Improving a minibinder against a CBS domain-containing protein

The target is a CBS domain-containing protein from the Bacteroidota/Chlorobiota group, and the sequence used here may be one domain of it. Its binding site spans helices, strands and loops, and mixes exposed aromatic side chains with polar and charged ones. Every structure and outcome described here comes from computation, and none has been measured.

Target sequence: MKFKTAEEIMIPLYKYPNIPKWFTIRQAIQLIQHFTINVNGKESLPRSVFVTDEGNQVVGMIRRRDILRGLEPHGFFGRKAHHPKLYVEIEPDLNLIEVAYDHLCNRCLKQADEPVEKYMTPIEHTLNYDDHLLKIIYMIDITGLSHLPVVKNNEVIGVVRTVEVLGEIAKMLEIE

Starting binder, 79 residues: SEELKKEVIKELKEAIKMAEEKIKTSKSAKKRDKYSMELQHSEFALKLIESGKDPSVNDESLKRLLKMMKKYKKKYLAD

Modelled complex:
């Protein structure tokens, strides 16, 4: 008996949401909000979208957090506040409703028309198409990633999600 | 413009139909997967334009879509 490979566990690229790199953030959000991934009759919503070039090769991913990080008002989220008295590092009060609303709206409007290429994360950690379950679990562990692209012949051909990996473990344990 | 939008919608619908036919008839699983990915792009683009609600759908983006659709159709005819 032999464990399934990454290619056998993955969601194929054509079944996972993907868009050309010149499409906009508005369009990526629309895709994330409305695309349904169907695996073995189970539906799920995507947490990311693959980004393709003019040759339909995957060049990156845009995740929900990549979009949300782009809404950061000029470093507010990561900015250190000054000392509490005069020079304390103080977090801005992001809950001031009028200031926060206008600022967020302005950032959303600016970001929405920008190409996804500007906000995407390059592909860093991948599985080979013939990697077996133990290697896949190892890669999930050392990377901490819940989604790992699968490569064959220098092309991304799909993605392995931790959900499907756990499903394989459940089968081994005879859990339905 | 409305004329360009109508032309792009026509090209998208043709490309979708051609891609569906190539997926059904192609003997190569690799080619069927590529056509399926292109089908996904074309269907999404058509949905965006037909919604009438996406302000990013302007003449510049419509011309880019037209160029993309012509490239897909050329590939389908060459196979």
């Amino acid at each position: 008996m032999k464990f399934k490979t990454a290619e056998e566990i993955m969601i194929p690229l054509y079944k996972y949401p993907n868009i050309p790199k010149w499409f906009t953030i508005r369009q990526a959000i629309q895709l994330i909000q409305h695309f349904t991934i169907n695996v073995n009759g189970k539906e799920s919503l995507p947490r990311s979208v693959f980004v393709t070039d003019e040759g339909n090769q995957v060049v990156g991913m845009i995740r929900r957090r990549d979009i949300l990080r782009g809404l950061e008002p000029h470093g507010f989220f990561g900015r250190k506040a000054h000392h509490p008295k005069l020079y304390v590092e103080i977090e801005p009060d992001l809950n001031l409703i009028e200031v926060a609303y206008d600022h967020l709206c302005n950032r959303c409007l600016k970001q929405a028309d920008e190409p996804v290429e500007k906000y995407m994360t390059p592909i860093e950690h991948t599985l080979n198409y013939d990697d077996h379950l133990l290697k896949i679990i190892y890669m999930i562990d050392i990377t901490g990633l819940s989604h790992l692209p699968v490569v064959k012949n220098n092309e991304v051909i799909g993605v392995v999600r931790t959900v499907e990996v756990l499903g394989e473990i459940a089968k081994m344990l005879e859990i339905e | 413009s409305e004329e360009l939008k109508k032309e792009v919608i026509k090209e998208l619908k043709e490309a979708i139909k051609m891609a569906e036919e190539k997926i059904k008839t192609s003997k190569s699983a690799k080619k069927r997967d590529k056509y399926s990915m292109e089908l996904q792009h074309s269907e999404f683009a058509l949905k965006l334009i037909e919604s009438g609600k996406d302000p990013s759908v302007n003449d510049e983006s419509l011309k880019r879509l037209l160029k993309m659709m012509k490239k897909y159709k050329k590939k389908y005819l060459a196979d």

The binder meets the target through its second helix, its third helix and the loop between them. Each variant makes one substitution in the running best, which at first is the starting design.

The first variant is R64K, in the binder's third helix, where Arg64 rests against the target's Trp22. Predicted affinity roughly matches the running best, so Arg64 stays. Lysine keeps the Trp22 contact, and binder Leu48 picks up target Phe23. Both residues offer a long stem with a positive tip, which probably suits the tryptophan ring.

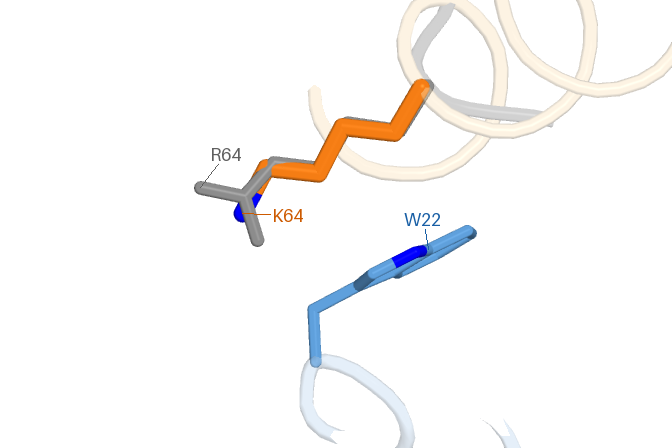
R64K beside target Trp22, with the old side chain in gray, the new one in orange and target residues in blue. Dashes in these pictures mark polar contacts in a single prediction; some don't hold up in repeat predictions, and the text doesn't count them.

A45T alters the second helix, where binder Ala45 only grazes target Phe23. When it is introduced, predicted binding declines sharply. Threonine makes no closer contact, while binder Ser56 trades its hydrogen bonds to target Arg26 and Asp113 for one to Gln27. A side chain that branches next to the backbone may be awkward in this helix.

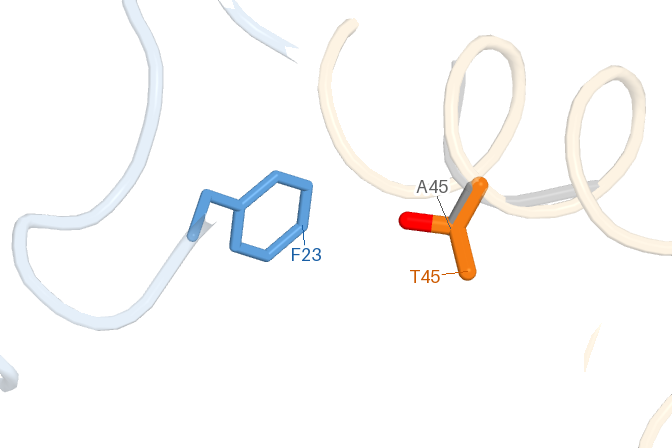
A45T with target Phe23.

K30R changes binder Lys30, a second-helix residue at the edge of contact with target Glu155. The modelled interaction is essentially undisturbed, and Lys30 remains. Arginine does form a salt bridge with Glu155, but an exposed ion pair competes with water and may add little.

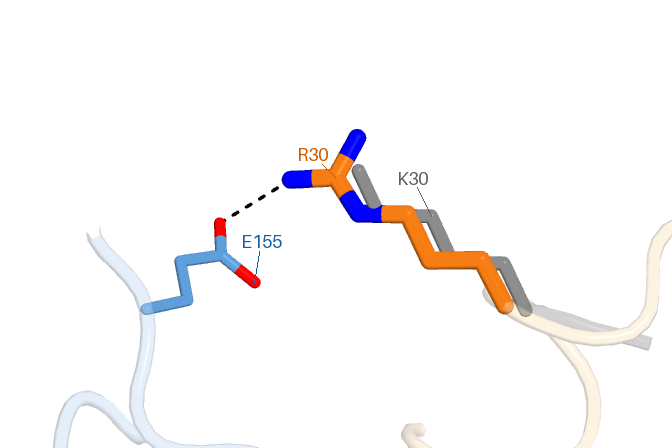
K30R with target Glu155.

S61D sits in the third helix, where binder Ser61 lightly brushes target Trp22. Predicted affinity falls below that of the running best. Aspartate brushes Trp22 just as lightly, so the contacts do not explain the loss.

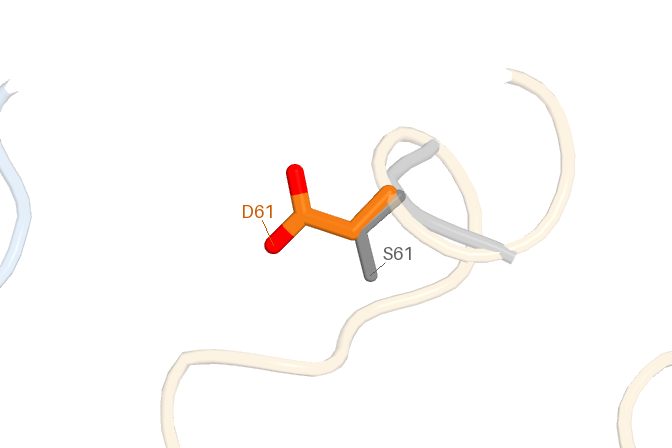
S61D, with no target residue near enough to be drawn.

D54V replaces the binder's loop residue Asp54, which forms a salt bridge with target Arg26 and a hydrogen bond with Gln27. With this substitution, predicted binding drops steeply. The variant cannot be placed on the target reliably. Valine can make neither polar interaction, so the loop has probably lost an anchor.

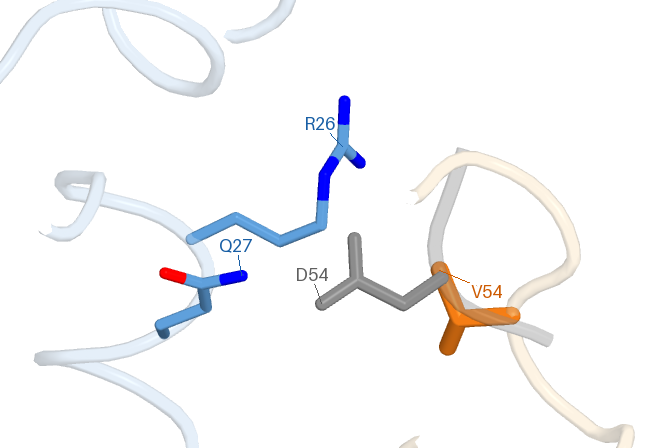
D54V laid onto the earlier design's pose, with target Arg26 and Gln27.

L48M changes binder Leu48, which lies against target Gln27 from the second helix. The computed interaction is undermined. Methionine still reaches Gln27, but binder Gln40 loses its contacts with target Phe35 and the Tyr16 backbone. The more flexible side chain may seat the helix less well.

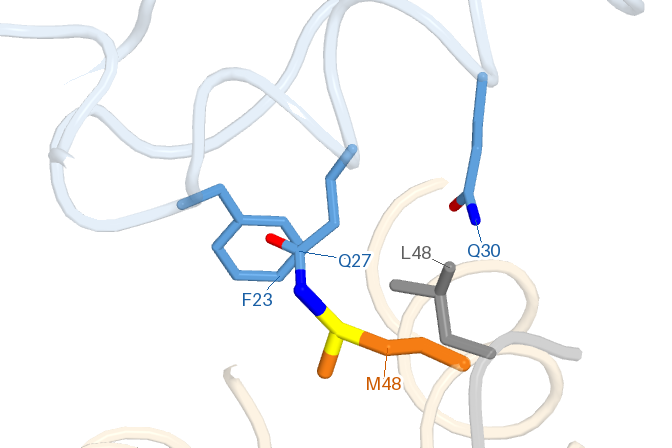
L48M with target Phe23, Gln27 and Gln30.

D54N returns to binder Asp54 and its links to target Arg26 and Gln27. Predicted affinity is far below the running best, and the binder's placement is again uncertain. Asparagine keeps the size of aspartate and can hydrogen-bond, but it is neutral. Together with valine, this suggests that the negative charge matters.

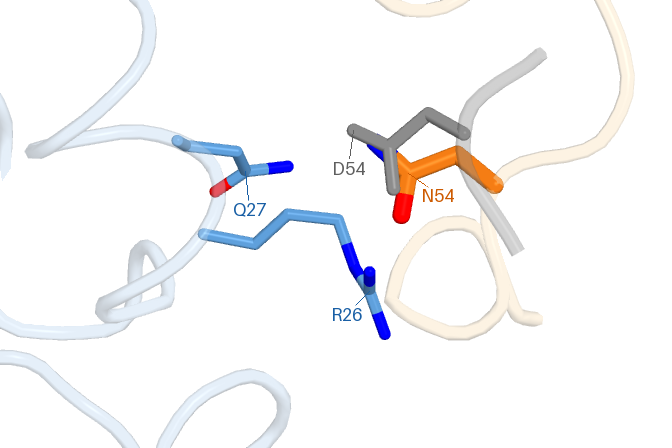
D54N with target Arg26 and Gln27.

Q40I alters binder Gln40 in the second helix, which hydrogen-bonds to the backbone of target Tyr14, Tyr16 and Asn18 and leans on Phe35. Once it is introduced, predicted binding declines greatly. No dependable bound arrangement emerges. A bulky, branched hydrocarbon may fit poorly against this stretch of exposed backbone.

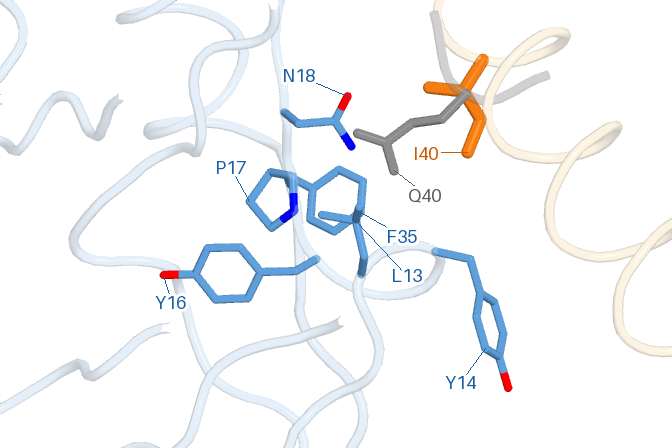
Q40I with target Leu13, Tyr14, Tyr16, Pro17, Asn18 and Phe35.

R64I revisits binder Arg64, which lies on target Trp22. The modelled interaction is badly undermined. Isoleucine still touches the ring, but neighboring Leu65 loses it, and binder Lys34 and Asp54 lose their links to target Glu155 and Gln27, respectively. Since lysine is tolerated, length, positive charge or both seem to count here.

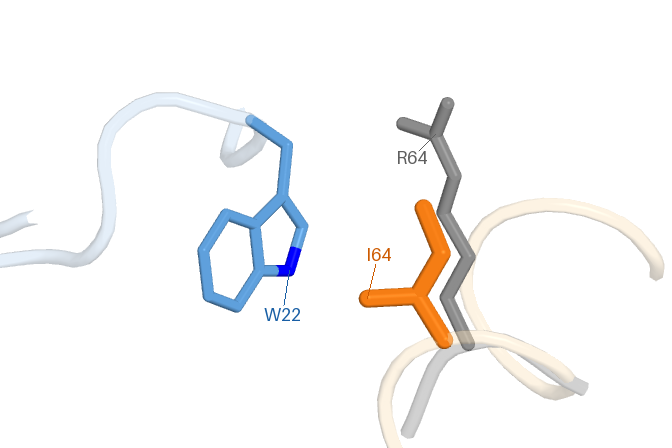
R64I with target Trp22.

Y72I changes binder Tyr72, a third-helix residue that scarcely reaches target Asn56. Predicted affinity is greatly decreased. Isoleucine makes no lasting target contact, and binder Leu65 comes away from target Trp22 and Phe23. The tyrosine may help position the helix despite touching so little of the target.

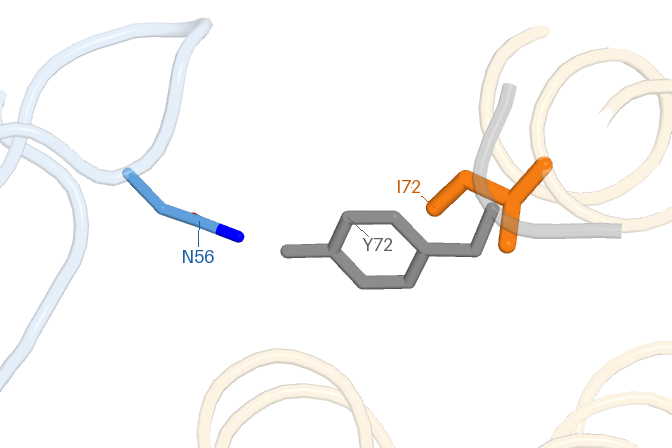
Y72I with target Asn56.

M68A shortens binder Met68, which reaches from the third helix to target Trp22 and Phe23. With it in place, predicted binding falls sharply. Alanine keeps only the Trp22 contact, and binder Gln40 loses hydrogen bonds to the backbone of target Tyr16 and Asn18. Removing the long side chain probably leaves a gap that lets the binder shift.

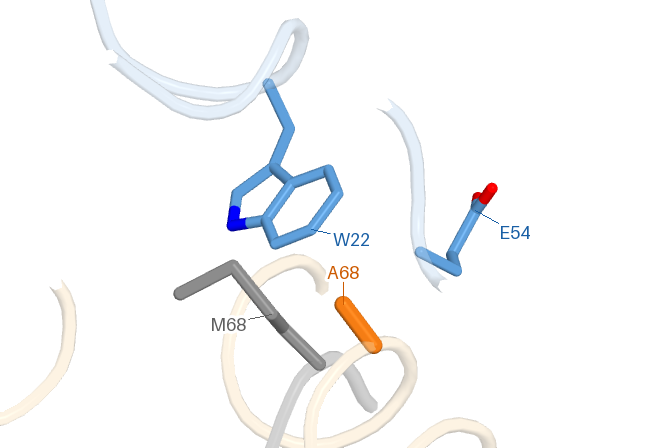
M68A with target Trp22 and Glu54, the old binder laid onto the new pose.

Q40L again replaces binder Gln40, which contacts target Phe35 and the backbone around Tyr16. The computed interaction is severely weakened, and the variant has no trustworthy position on the target. Leucine branches farther out than isoleucine, but apparently suits this spot no better.

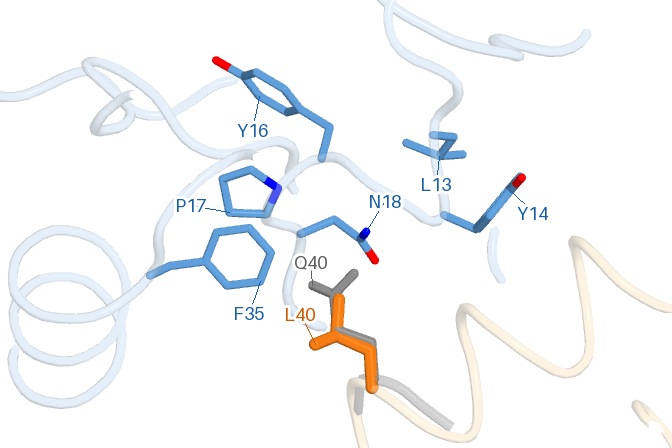
Q40L with target Leu13, Tyr14, Tyr16, Pro17, Asn18 and Phe35.

D33T changes binder Asp33, which sits against target Tyr14 from the second helix. Predicted affinity increases, and this variant becomes the running best. Threonine contacts target Leu13, and binder Lys34 gains a hydrogen bond to the backbone of target Asn56, though some contacts elsewhere lapse. A neutral side chain with a methyl group plausibly suits this largely nonpolar patch better than a carboxylate.

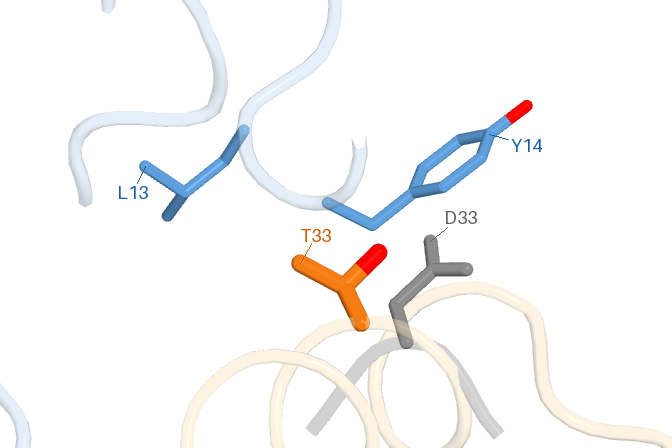
D33T with target Leu13 and Tyr14.

L65I, made with Thr33 in place, alters binder Leu65, which touches target Trp22 and Phe23 from the third helix. Predicted binding holds about steady, so Leu65 is kept. Isoleucine retains Trp22 but loses Phe23, while binder Asp54 regains a salt bridge to target Arg26. Either hydrophobic shape seems adequate.

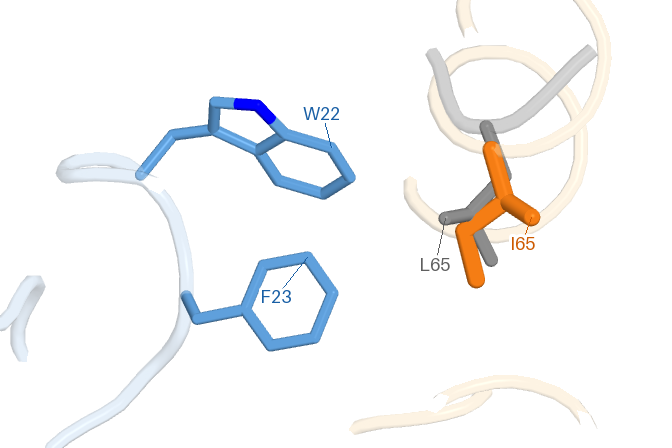
L65I with target Trp22 and Phe23.

H41Q replaces binder His41 in the second helix, which hydrogen-bonds to target Asn18 and lies against Asn18, Pro20 and Thr52. The modelled interaction is reinforced, and the running best now carries both Thr33 and Gln41. Glutamine keeps the Asn18 bond and the Pro20 contact, and adds hydrogen bonds to target Thr52 and Asn56. Its flexible amide probably reaches these polar partners more easily than a rigid ring does.

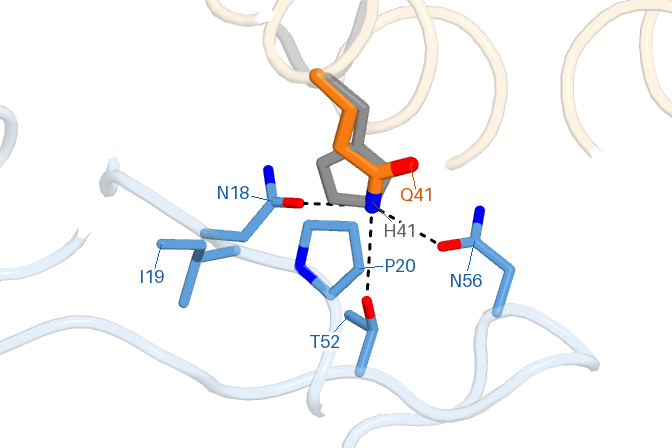
H41Q with target Asn18, Ile19, Pro20, Thr52 and Asn56.

Q40N shortens binder Gln40, which now hydrogen-bonds to target Asn18 and the Tyr14 backbone and still leans on Phe35. Predicted affinity is about level with the running best, which is unchanged. Asparagine only skims target Pro17, Asn18 and Phe35, while binder Tyr72 gains a hydrogen bond to target Asn56. The bonds made by Gln40 appear dispensable in this design.

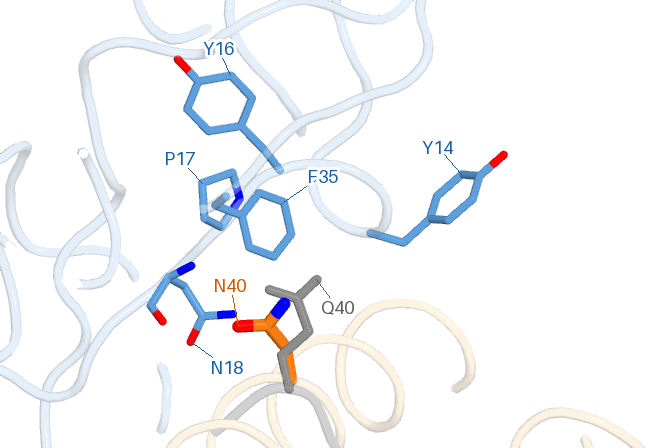
Q40N with target Tyr14, Tyr16, Pro17, Asn18 and Phe35.

Q40M replaces the same glutamine, with its links to target Tyr14, Asn18 and Phe35. When it is introduced, predicted binding hardly moves, and Gln40 stays. Methionine settles against target Tyr16 and Phe35. Its unbranched chain may fit where isoleucine and leucine do not, but those were tried before Thr33 and Gln41 arrived, so the surrounding design could also explain the difference.

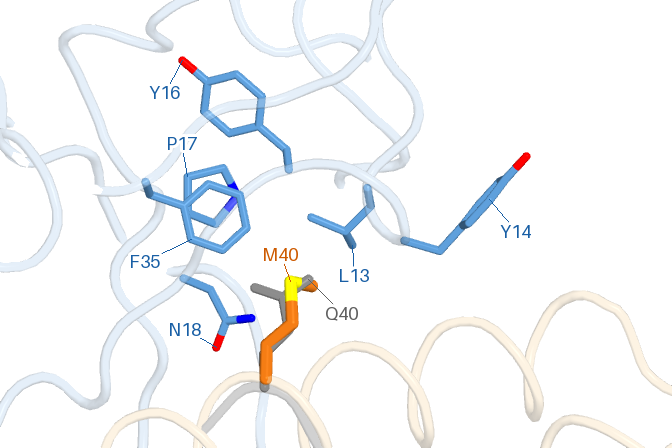
Q40M with target Leu13, Tyr14, Tyr16, Pro17, Asn18 and Phe35.

K71R changes binder Lys71 in the third helix, which hydrogen-bonds to the backbone of target Glu54. The computed interaction is largely undisturbed, and Lys71 is retained. Arginine forms a salt bridge with Glu54 instead, while binder Met37 loses a backbone hydrogen bond to target Asn18. The gain and the loss may offset each other.

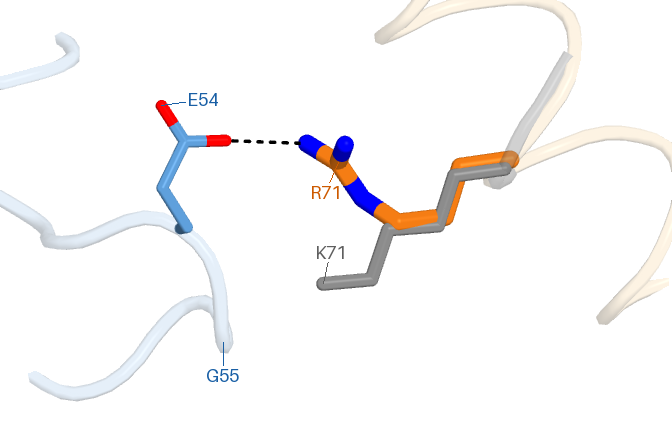
K71R with target Glu54 and Gly55.

The overall best design carries D33T and H41Q. It is predicted to bind far better than the starting design, and its interface is modelled with confidence.

Final binder: SEELKKEVIKELKEAIKMAEEKIKTSKSAKKRTKYSMELQQSEFALKLIESGKDPSVNDESLKRLLKMMKKYKKKYLAD

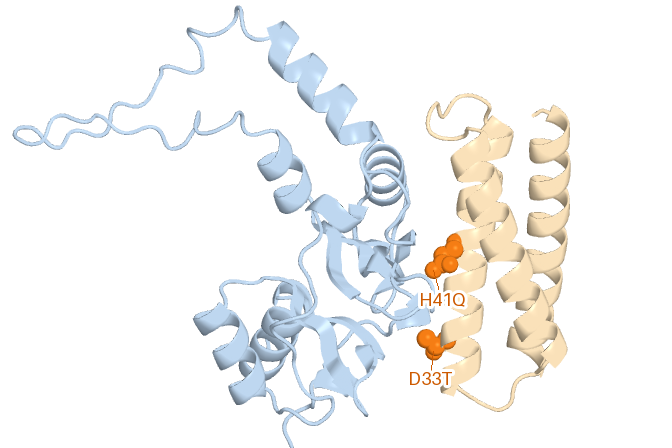
The final complex, with the target in pale blue, the binder in pale orange and the side chains that differ from the start as orange spheres.

Against this target, the predictions favor a second helix with neutral threonine at position 33, beside the target's Leu13 and Tyr14, and glutamine at 41, bonding to its Asn18, Thr52 and Asn56. Binder Met37 and Phe44 supply further packing, though neither was varied. Alanine is preferred to threonine at 45, and leucine to methionine at 48. Position 40 accepts glutamine, asparagine or methionine in the improved design.

The predictions also favor a negative charge at binder position 54, near the target's Arg26 and Gln27. Around the target's Trp22, Phe23 and Pro20, they favor a long positive side chain at binder position 64, leucine or isoleucine at 65 and methionine at 68, with tyrosine kept at 72. The choices to avoid are a neutral residue at 54, aspartate at 61, alanine at 68, and branched hydrocarbons at 40, 64 or 72. New salt bridges from arginine at 30 or 71 bring no clear predicted gain.